# Reading a nanobody interface on an acyl carrier protein

## The site and its chemical problem

This target asks a binder to do two different things in a small space. The middle of the site is a greasy strip on the helices, and its edge is crowded with acids. Side chains that bury well in the middle are poor company for the edge, and charged groups that suit the edge pay a price if they are buried in the middle. The question throughout is which binder positions belong to which zone.

The target is an acyl carrier protein from Actinomycetes, a member of the family that carries growing acyl chains on a prosthetic arm attached to a conserved serine. The binder is a nanobody. Residues are counted sequentially along each chain, not by an antibody numbering scheme.

Target sequence: MKAIDLDSLIEILIEHGERDEDMDDELTAEQRDVPLADLGFDSLGVFNATVRISEQYGVEIPYDDVVQAKTLDDIVTVVNKTLATQGN

Starting nanobody sequence: QVQLVESGGGSVQAGGSLRLSCAASGSISDISIFGWFRQAPGKEREGVAALSLTLGAAYYANSVKGRFTVSLDNAKNTVYLQMNSLKPEDTALYYCAAVLPSSARRYPGEPSIYWGQGTQVTVSA

Predicted structure:
């Protein structure tokens, strides 16, 4: 568990992201460059996802780094950068 | 350093109300968001409410919308969670959390998220 991939992030967000109930599509990898706000995620969803990722991967992902990420791809990049610098 | 101390938990029958408090102290002027998380037995810790100080807005998990309200008393540096219409599935250990942005961190390894020790809420059918 040294890296997250896009599909793993999507699974976390489906289960824990508190996506806006008014969204009528499934979250998929095809939306990797769509802004998170346009995908129905708010500050609580981002906060919860940050906590979940930190627990699953055994590192502390800084919340403000995740908030600065605008897309699913950006989150994957931030998380993998953190794993490379904090990982054992 | 940031310290968070939760209080106000207890036992209540379904349909009842409780108000949780989270007293924040220490180096708290730069906190960007407060959150309430909960963890039921055998489950992962899940966020239920957040108050963004930068946006001035509150956000809620779908399962608690309309029943829970998060607020801040700036004079007391205390975040509240008002929980109404409680259900047995709200039974959990409730944690207060606070986010310290990287620009406000003062030493290597300082946490980005500070946690309280939790307060138990038990809702009987």
């Amino acid at each position: 568990m040294k890296a997250i991939d896009l599909d793993s992030l999507i699974e976390i967000l489906i289960e824990h992201g508190e996506r806006d109930e008014d969204m009528d599509d499934e979250l998929t990898a095809e939306q990797r460059d769509v802004p998170l706000a346009d995908l129905g995620f708010d500050s609580l969803g981002v906060f919860n996802a940050t906590v979940r990722i930190s627990e699953q991967y055994g590192v502390e992902i800084p919340y403000d780094d995740v908030v600065q990420a605008k897309t699913l791809d950006d989150i994957v990049t931030v998380v993998n950068k953190t794993l490379a610098t904090q990982g054992n | 350093q940031v310290q968070l101390v939760e209080s106000g938990g207890g036992s209540v029958q379904a349909g009842g109300s409780l108000r949780l408090s989270c007293a924040a102290s220490g180096s708290i002027s730069d906190i960007s968001i407060f959150g309430w998380f909960r963890q039921a037995p055998g489950k992962e810790r899940e966020g239920v409410a957040a108050l963004s100080l930068t946006l001035g807005a509150a956000y809620y998990a779908n399962s608690v919308k309309g029943r829970f309200t998060v607020s801040l008393d700036n004079a007391k540096n205390t975040v509240y969670l008002q929980m109404n219409s409680l259900k047995p599935e709200d039974t959990a250990l409730y944690y207060c959390a606070a986010v310290l942005p990287s620009s406000a961190r003062r030493y290597p390894g300082e946490p980005s998220i500070y946690w309280g020790q939790g307060t138990q809420v038990t809702v009987s059918a």

On the target, L44, F47, V51, Y63 and V67 supply most of the greasy surface. Around them lie the acids E18, E21, D42, E55, E60, D64 and D65, with R52 as a basic exception.

The starting nanobody meets the strip with I33 from CDR1, A50 from CDR2, V99 and I113 from CDR3, and the framework residues F37 and W115. Framework residues also hold the edge: E44 and R45 form salt bridges with target R52 and E55, and N62 hydrogen-bonds to target E18. Both the structures and the outcomes described here are computer predictions, judged at the binding interface, and none has been measured in the laboratory.

## CDR3 along the E60 to D65 stretch

The first mutant carries S102R, and its predicted binding is essentially unchanged, so the starting design remains the parent. S102 sits in CDR3 beside target D64, bonding to it through both its backbone and its side chain. R102 keeps the backbone hydrogen bond but turns its side chain to D65, forming a salt bridge. One polar link to an acid replaces another, which may be why the balance hardly moves.

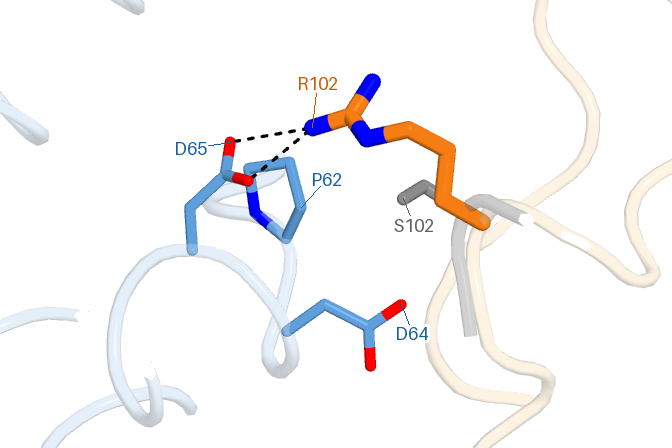
S102R, with the old side chain in gray, the new one in orange and target residues P62, D64 and D65 in blue. Dashes in these pictures mark polar contacts in a single prediction; the discussion ignores those that don't recur across predictions.

S112V, also in CDR3, is inferior by the score, and the parent stands. In the parent, S112 makes backbone and side-chain hydrogen bonds to target E60 and rests against P62. V112 loses all of these and leans on Y63 instead, while neighboring I113 gives up its own backbone bond to E60. Valine's side chain cannot hydrogen-bond, so it is probably a poor match for this polar, acidic stretch.

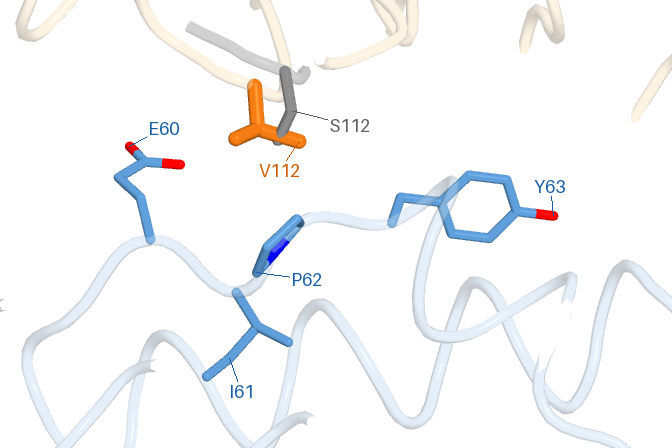
S112V beside target residues E60, I61, P62 and Y63.

## CDR2 over S43 and L44

Y59S is predicted to be tolerated, with no real change from the parent, which is kept. Y59, at the end of CDR2, lies against target D42 and S43. The much smaller S59 still touches D42 and adds a side-chain hydrogen bond to the backbone of L44. That new polar contact plausibly offsets the lost tyrosine surface.

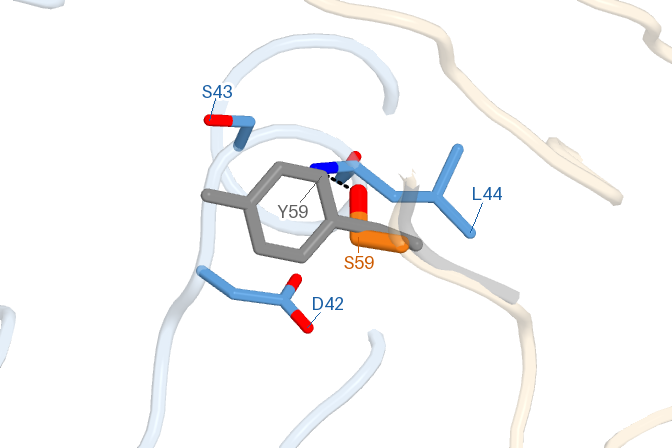
Y59S beside target residues D42, S43 and L44.

L55F leaves predicted binding about where it was, and the parent is again retained. L55 is a CDR2 residue at the margin of the interface, with only a glancing contact to target S43. F55 has the same glancing contact and nothing more. The added ring finds no new partner, consistent with the flat result.

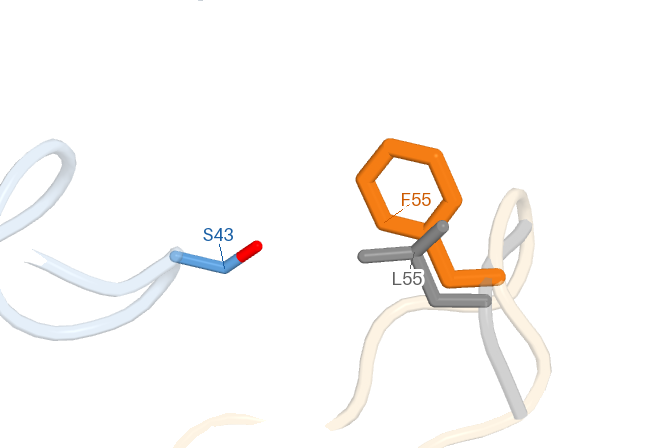
L55F beside target residue S43.

S52F is superior by the score and becomes the new parent. S52, in CDR2, has no lasting contact with the target. F52 reaches S43, L44, F47 and V67, laying an aromatic ring over the greasy strip.

The surroundings shift too. A50 moves its contact from L44 to F47, Y59 now also touches L44, and the S112 side chain hydrogen-bonds to the backbone of I61. Against that, I33 leaves Y63 and S102 loses its backbone bond to D64. The likeliest reason for the gain is the new hydrophobic contact made by F52 itself.

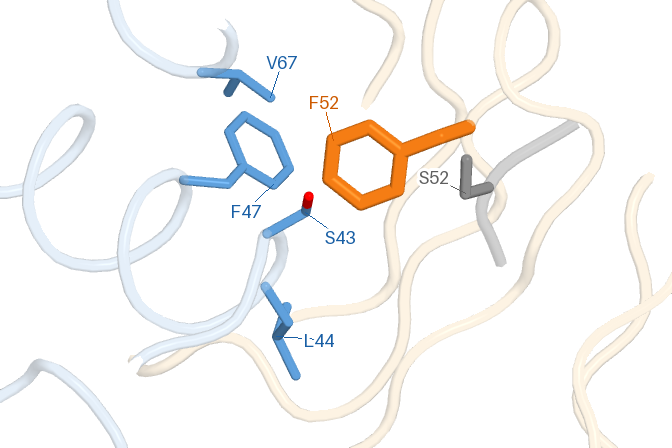
S52F beside target residues S43, L44, F47 and V67.

## CDR1 beside D64

With F52 in the parent, S32V gives predicted binding that is practically unchanged, and it is not carried forward. S32 belongs to CDR1 and hydrogen-bonds to target D64. V32 makes no lasting contact of its own. Meanwhile S102 regains its backbone bond to D64, and V99 loses touch with Y63. The restored bond from S102 may make up for the one lost at position 32.

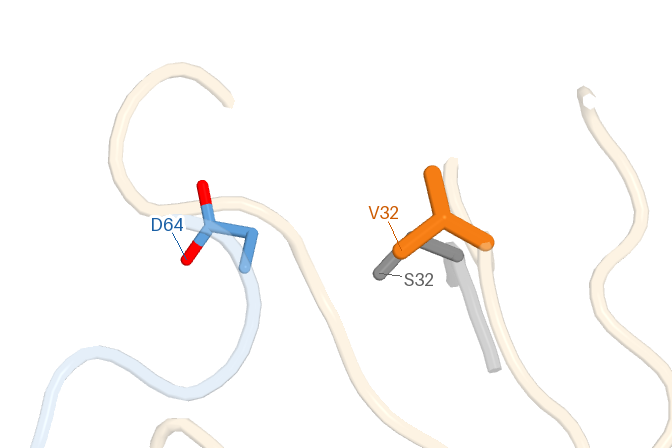
S32V beside target residue D64.

S32G, at the same position, is inferior by the score, so the parent holds. G32 also gives up the hydrogen bond to D64, and S102 again recovers its backbone bond there. The loss of that side-chain bond therefore cannot be the whole explanation, because V32 loses it without a similar penalty. Glycine differs in having no side chain at all, and this mutant also loses the contact between A61 and target E18. The contacts do not settle which of these matters.

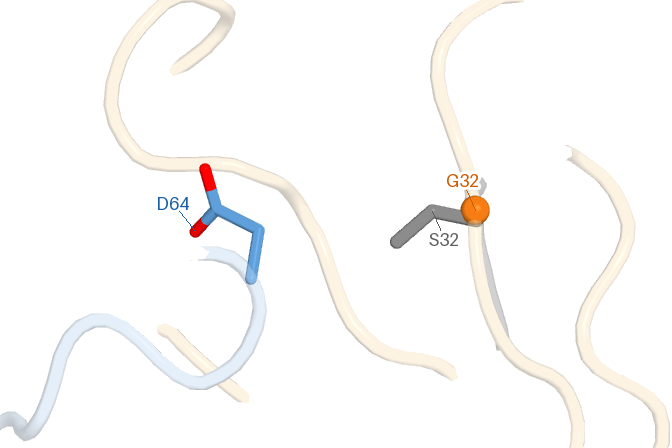
S32G beside target residue D64.

## CDR2 between S43 and V67

F52L is predicted to be tolerated, scoring close to the parent without replacing it. L52 keeps its contacts with target S43 and V67 but gives up L44 and F47. Leucine is still greasy, though smaller and not aromatic, and the contacts it retains may be enough to hold the score level.

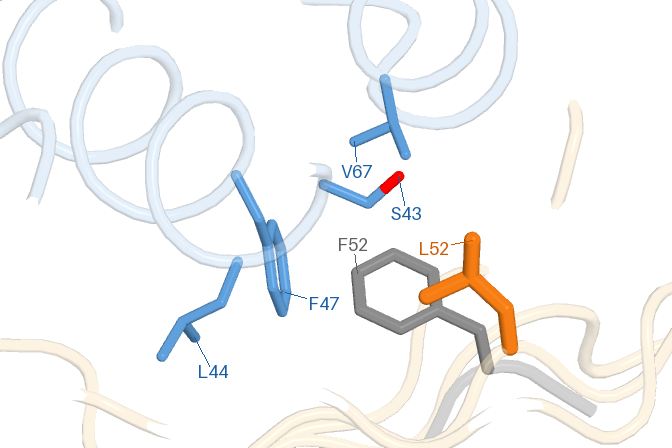
F52L beside target residues S43, L44, F47 and V67.

F52Y is predicted to be damaging, and the parent keeps F52. Y52 stays against S43 and V67 and gains a side-chain hydrogen bond to the backbone of S43, but it too loses L44 and F47. S102 even recovers both of its bonds to D64. More hydrogen bonds do not rescue this mutant. The tyrosine hydroxyl adds polarity to a ring that had been lying on a greasy surface, a plausible reason for the drop.

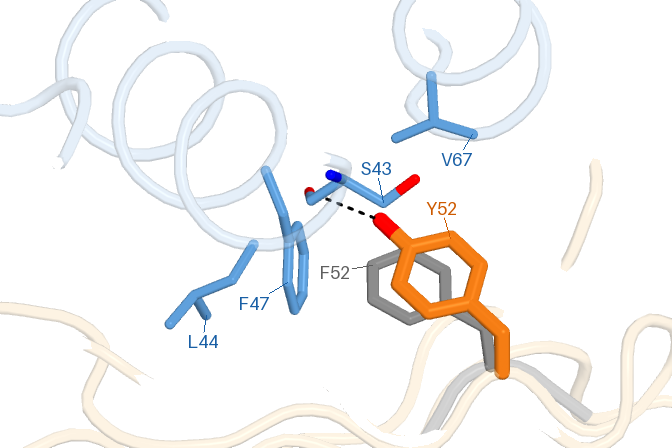
F52Y beside target residues S43, L44, F47 and V67.

L55W improves predicted binding and is carried forward, so the parent now holds both F52 and W55. L55 has only a slight contact with target S43. W55 touches S43 and V67, both lightly, while I33 in CDR1 gains a firmer contact with V67. The direct gain is modest, so the contacts explain the result only in part. Tryptophan's larger aromatic surface may help to cover the V67 side of the strip.

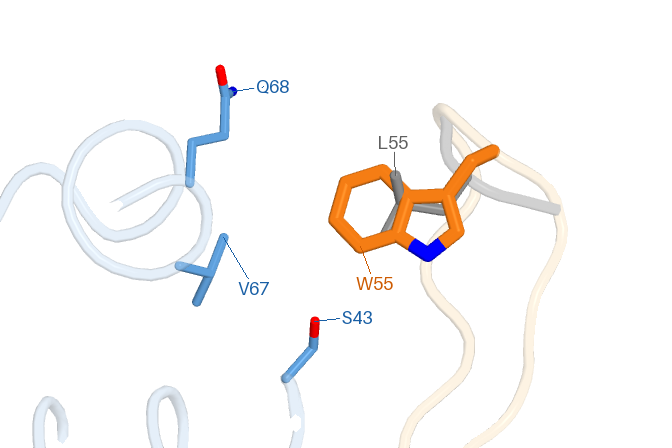
L55W beside target residues S43, V67 and Q68.

## The CDR3 rim and its neighbors

P111L makes little difference to predicted binding, and the parent is unchanged. P111 is a CDR3 residue that grazes target E60, and L111 grazes it in the same way. One greasy side chain replaces another at the fringe, with no new contact to tip the balance.

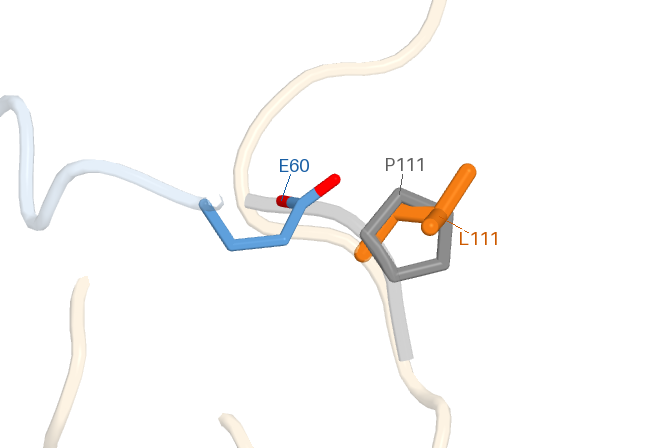
P111L beside target residue E60.

Y59T is inferior by the score and is set aside. In this parent, Y59 rests on D42, S43 and L44. T59 has only faint contact with D42 and L44, and the framework residue E44 loses its packing against R52. Threonine is much smaller than tyrosine and, unlike the serine seen earlier at this position, forms no hydrogen bond here to compensate. That difference may account for the loss.

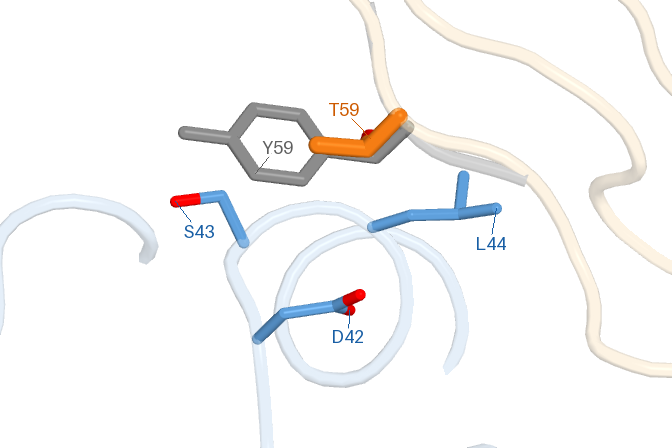
Y59T beside target residues D42, S43 and L44.

F52L, now alongside W55, reduces predicted binding, and the parent keeps its phenylalanine. As before, L52 holds on to S43 and V67 and loses L44 and F47. The contact changes match those seen without W55, where the same substitution was tolerated, so they do not explain why it costs more in this setting.

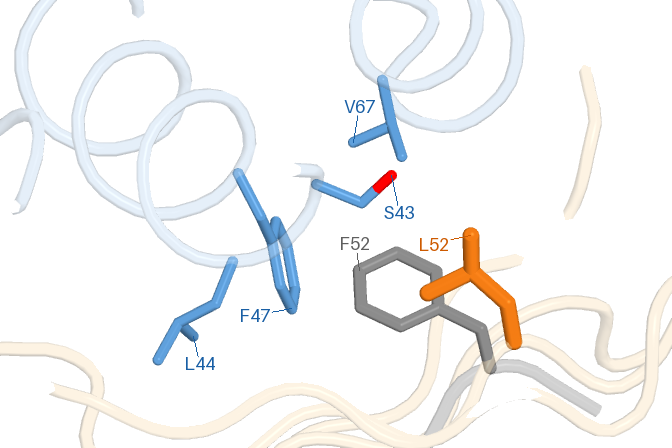
F52L in the parent with W55, beside target residues S43, L44, F47 and V67.

S32I is predicted to be tolerated, with a score near the parent's, and is not adopted. I32 swaps the hydrogen bond to D64 for simple contact with the same residue. S102 takes up both its backbone and side-chain bonds to D64, while I33 loses V67 and F52 loses L44. Polar contacts gained by S102 may balance greasy contacts lost elsewhere.

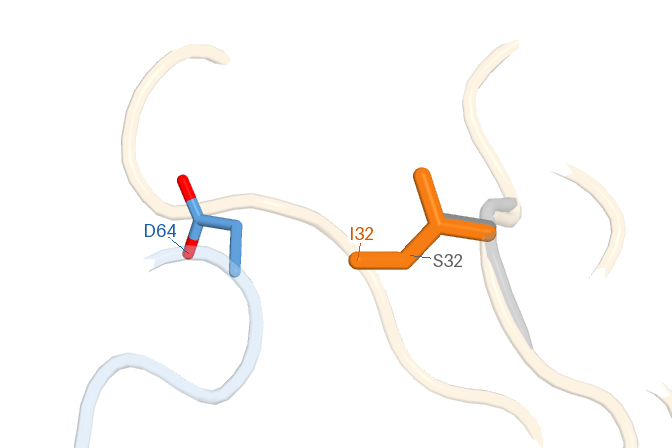
S32I beside target residue D64.

S112R is superior by the score and joins F52 and W55 in the new parent. S112 bonds to E60 through its backbone and to the backbone of I61 through its side chain, and it touches Y63. R112 keeps the backbone bond to E60, moves its side-chain bond to the backbone of E60, and spreads over E60, P62 and Y63. I113 also regains its backbone bond to E60. The prediction shows no salt bridge, but a long, positively charged side chain is a sensible neighbor for an acidic loop.

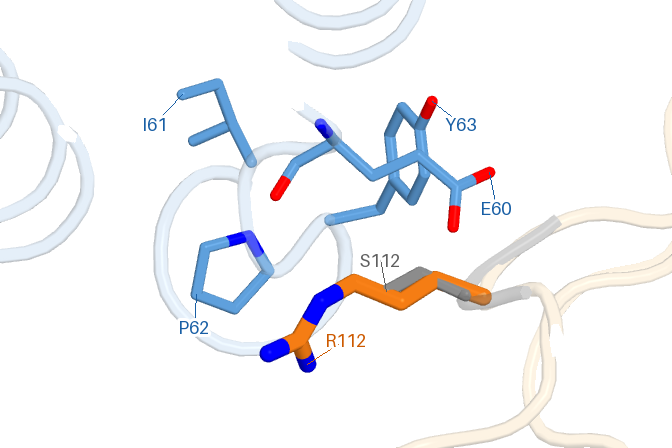
S112R beside target residues E60, I61, P62 and Y63.

## The D42 edge and the greasy center

Y59S, tested now with R112 present, again leaves predicted binding roughly level, and the parent keeps Y59. S59 hydrogen-bonds to D42 and to the backbone of L44 and still rests on L44, while contact with S43 is lost. As in the earlier background, polar links appear to stand in for the tyrosine's broader surface.

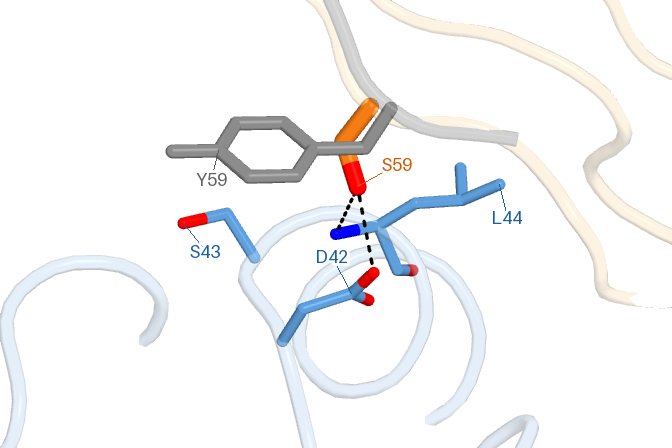
Y59S in the parent with R112, beside target residues D42, S43 and L44.

I113T is predicted to be severely damaging, and the parent is retained. I113, in CDR3, covers F47 and Y63 and bonds to E60 through its backbone. T113 keeps the backbone bond and the Y63 contact, and even adds a side-chain bond to E60, but it loses F47.

Other parts of the interface change as well. I33 leaves V67, the salt bridge between R45 and target E55 disappears, and P101 loses D64, while S102 picks up contacts with P62 and D65. Replacing a greasy side chain with a smaller, more polar one over F47 is a likely contributor, though the wider losses may matter too.

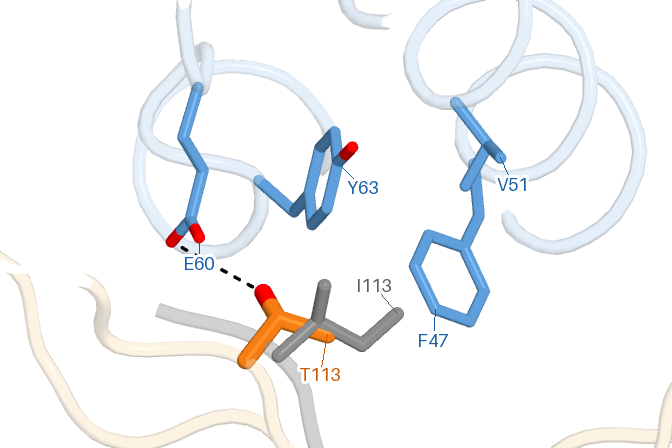
I113T beside target residues F47, V51, E60 and Y63.

V99R is far inferior by the score, and the parent stays in place. V99 is a CDR3 residue set against F47 and Y63 in the greasy center. In the mutant, the nanobody is predicted to sit differently on the target, with R99 touching L44 and forming salt bridges with E18 and D42. Because the whole arrangement changes, the old and new contacts cannot be compared one for one. A charged side chain is probably unwelcome where V99 sat, and salt bridges elsewhere do not recover the score.

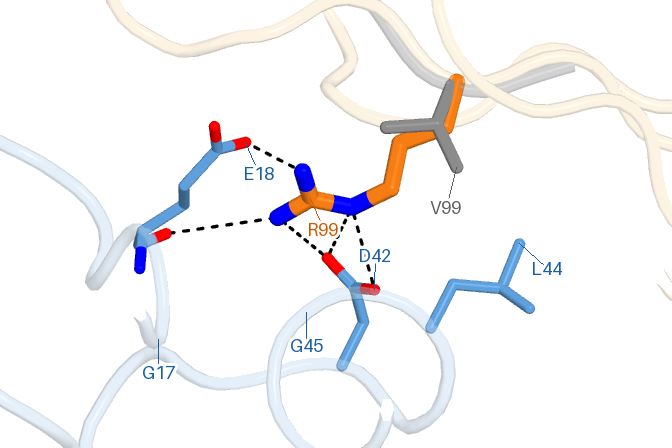
V99R, with the old binder laid onto the new pose, near target residues G17, E18, D42, L44 and G45.

Y59W sharply reduces predicted binding, and the parent is kept. Y59 touches D42, S43 and L44, but the prediction gives no reliable placement for the mutant, so there are no contacts for W59 to interpret. Tryptophan is bulkier than tyrosine and may not fit at this edge, but the structure cannot confirm that.

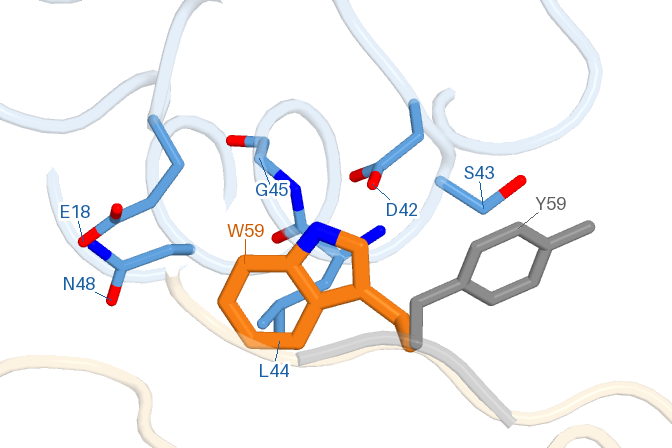
Y59W, with the variant laid onto the earlier design's pose, near target residues E18, D42, S43, L44, G45 and N48.

## The design that emerges

The best design overall is the starting nanobody with S52F, L55W and S112R. By the score it is far superior to the start, and its predicted interface is confident. F52 covers S43, L44, F47 and V67, W55 now rests against Q68, and R112 spans E60, P62 and Y63.

Final nanobody sequence: QVQLVESGGGSVQAGGSLRLSCAASGSISDISIFGWFRQAPGKEREGVAALFLTWGAAYYANSVKGRFTVSLDNAKNTVYLQMNSLKPEDTALYYCAAVLPSSARRYPGEPRIYWGQGTQVTVSA

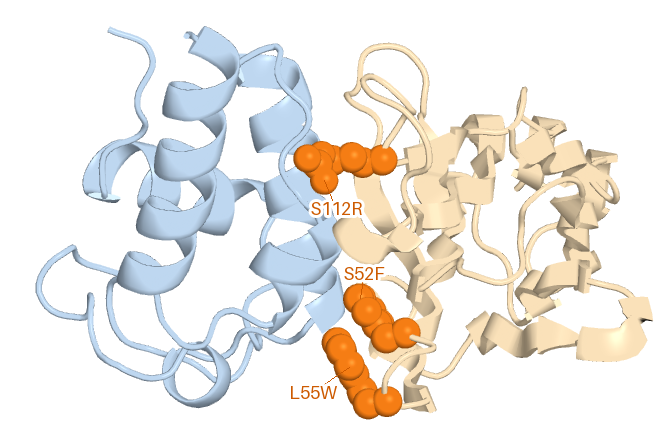
The whole final complex, with the target in pale blue, the binder in pale orange and the side chains that differ from the start as orange spheres.

## What this target wants from a binder

The predictions favor a greasy center. V99 and I113 carry much of it, over F47 and Y63, and putting arginine at 99 or threonine at 113 is heavily penalized. Position 52 favors phenylalanine. Tyrosine scores worse there, and leucine is tolerated only in the background without W55. At position 55, tryptophan helps where phenylalanine did not, but the two were tried in different parents, so the comparison is not clean. I33, F37 and W115 also cover the strip; they were never varied, so their importance is inferred from contacts alone.

The acidic edge favors polar or basic partners. Position 112 gains from arginine and loses with valine. At 102, both serine and arginine serve, each with its own link to an acid. The framework contacts from E44, R45 and N62 look worth preserving, though none was tested directly. E46 lies close to target E18 with the same negative charge, an unfavorable pairing that no mutant addresses.

Position 59 is particular. Tyrosine and serine score alike, threonine does worse, and tryptophan does far worse, so the predictions favor either tyrosine's broad contact or a small side chain that actually hydrogen-bonds. Position 32 accepts serine, valine or isoleucine but not glycine. The main things to avoid are charge or added polarity in the greasy center and a purely greasy side chain at position 112. A new hydrogen bond or salt bridge is no guarantee of a better score if it comes at the expense of the contacts over F47.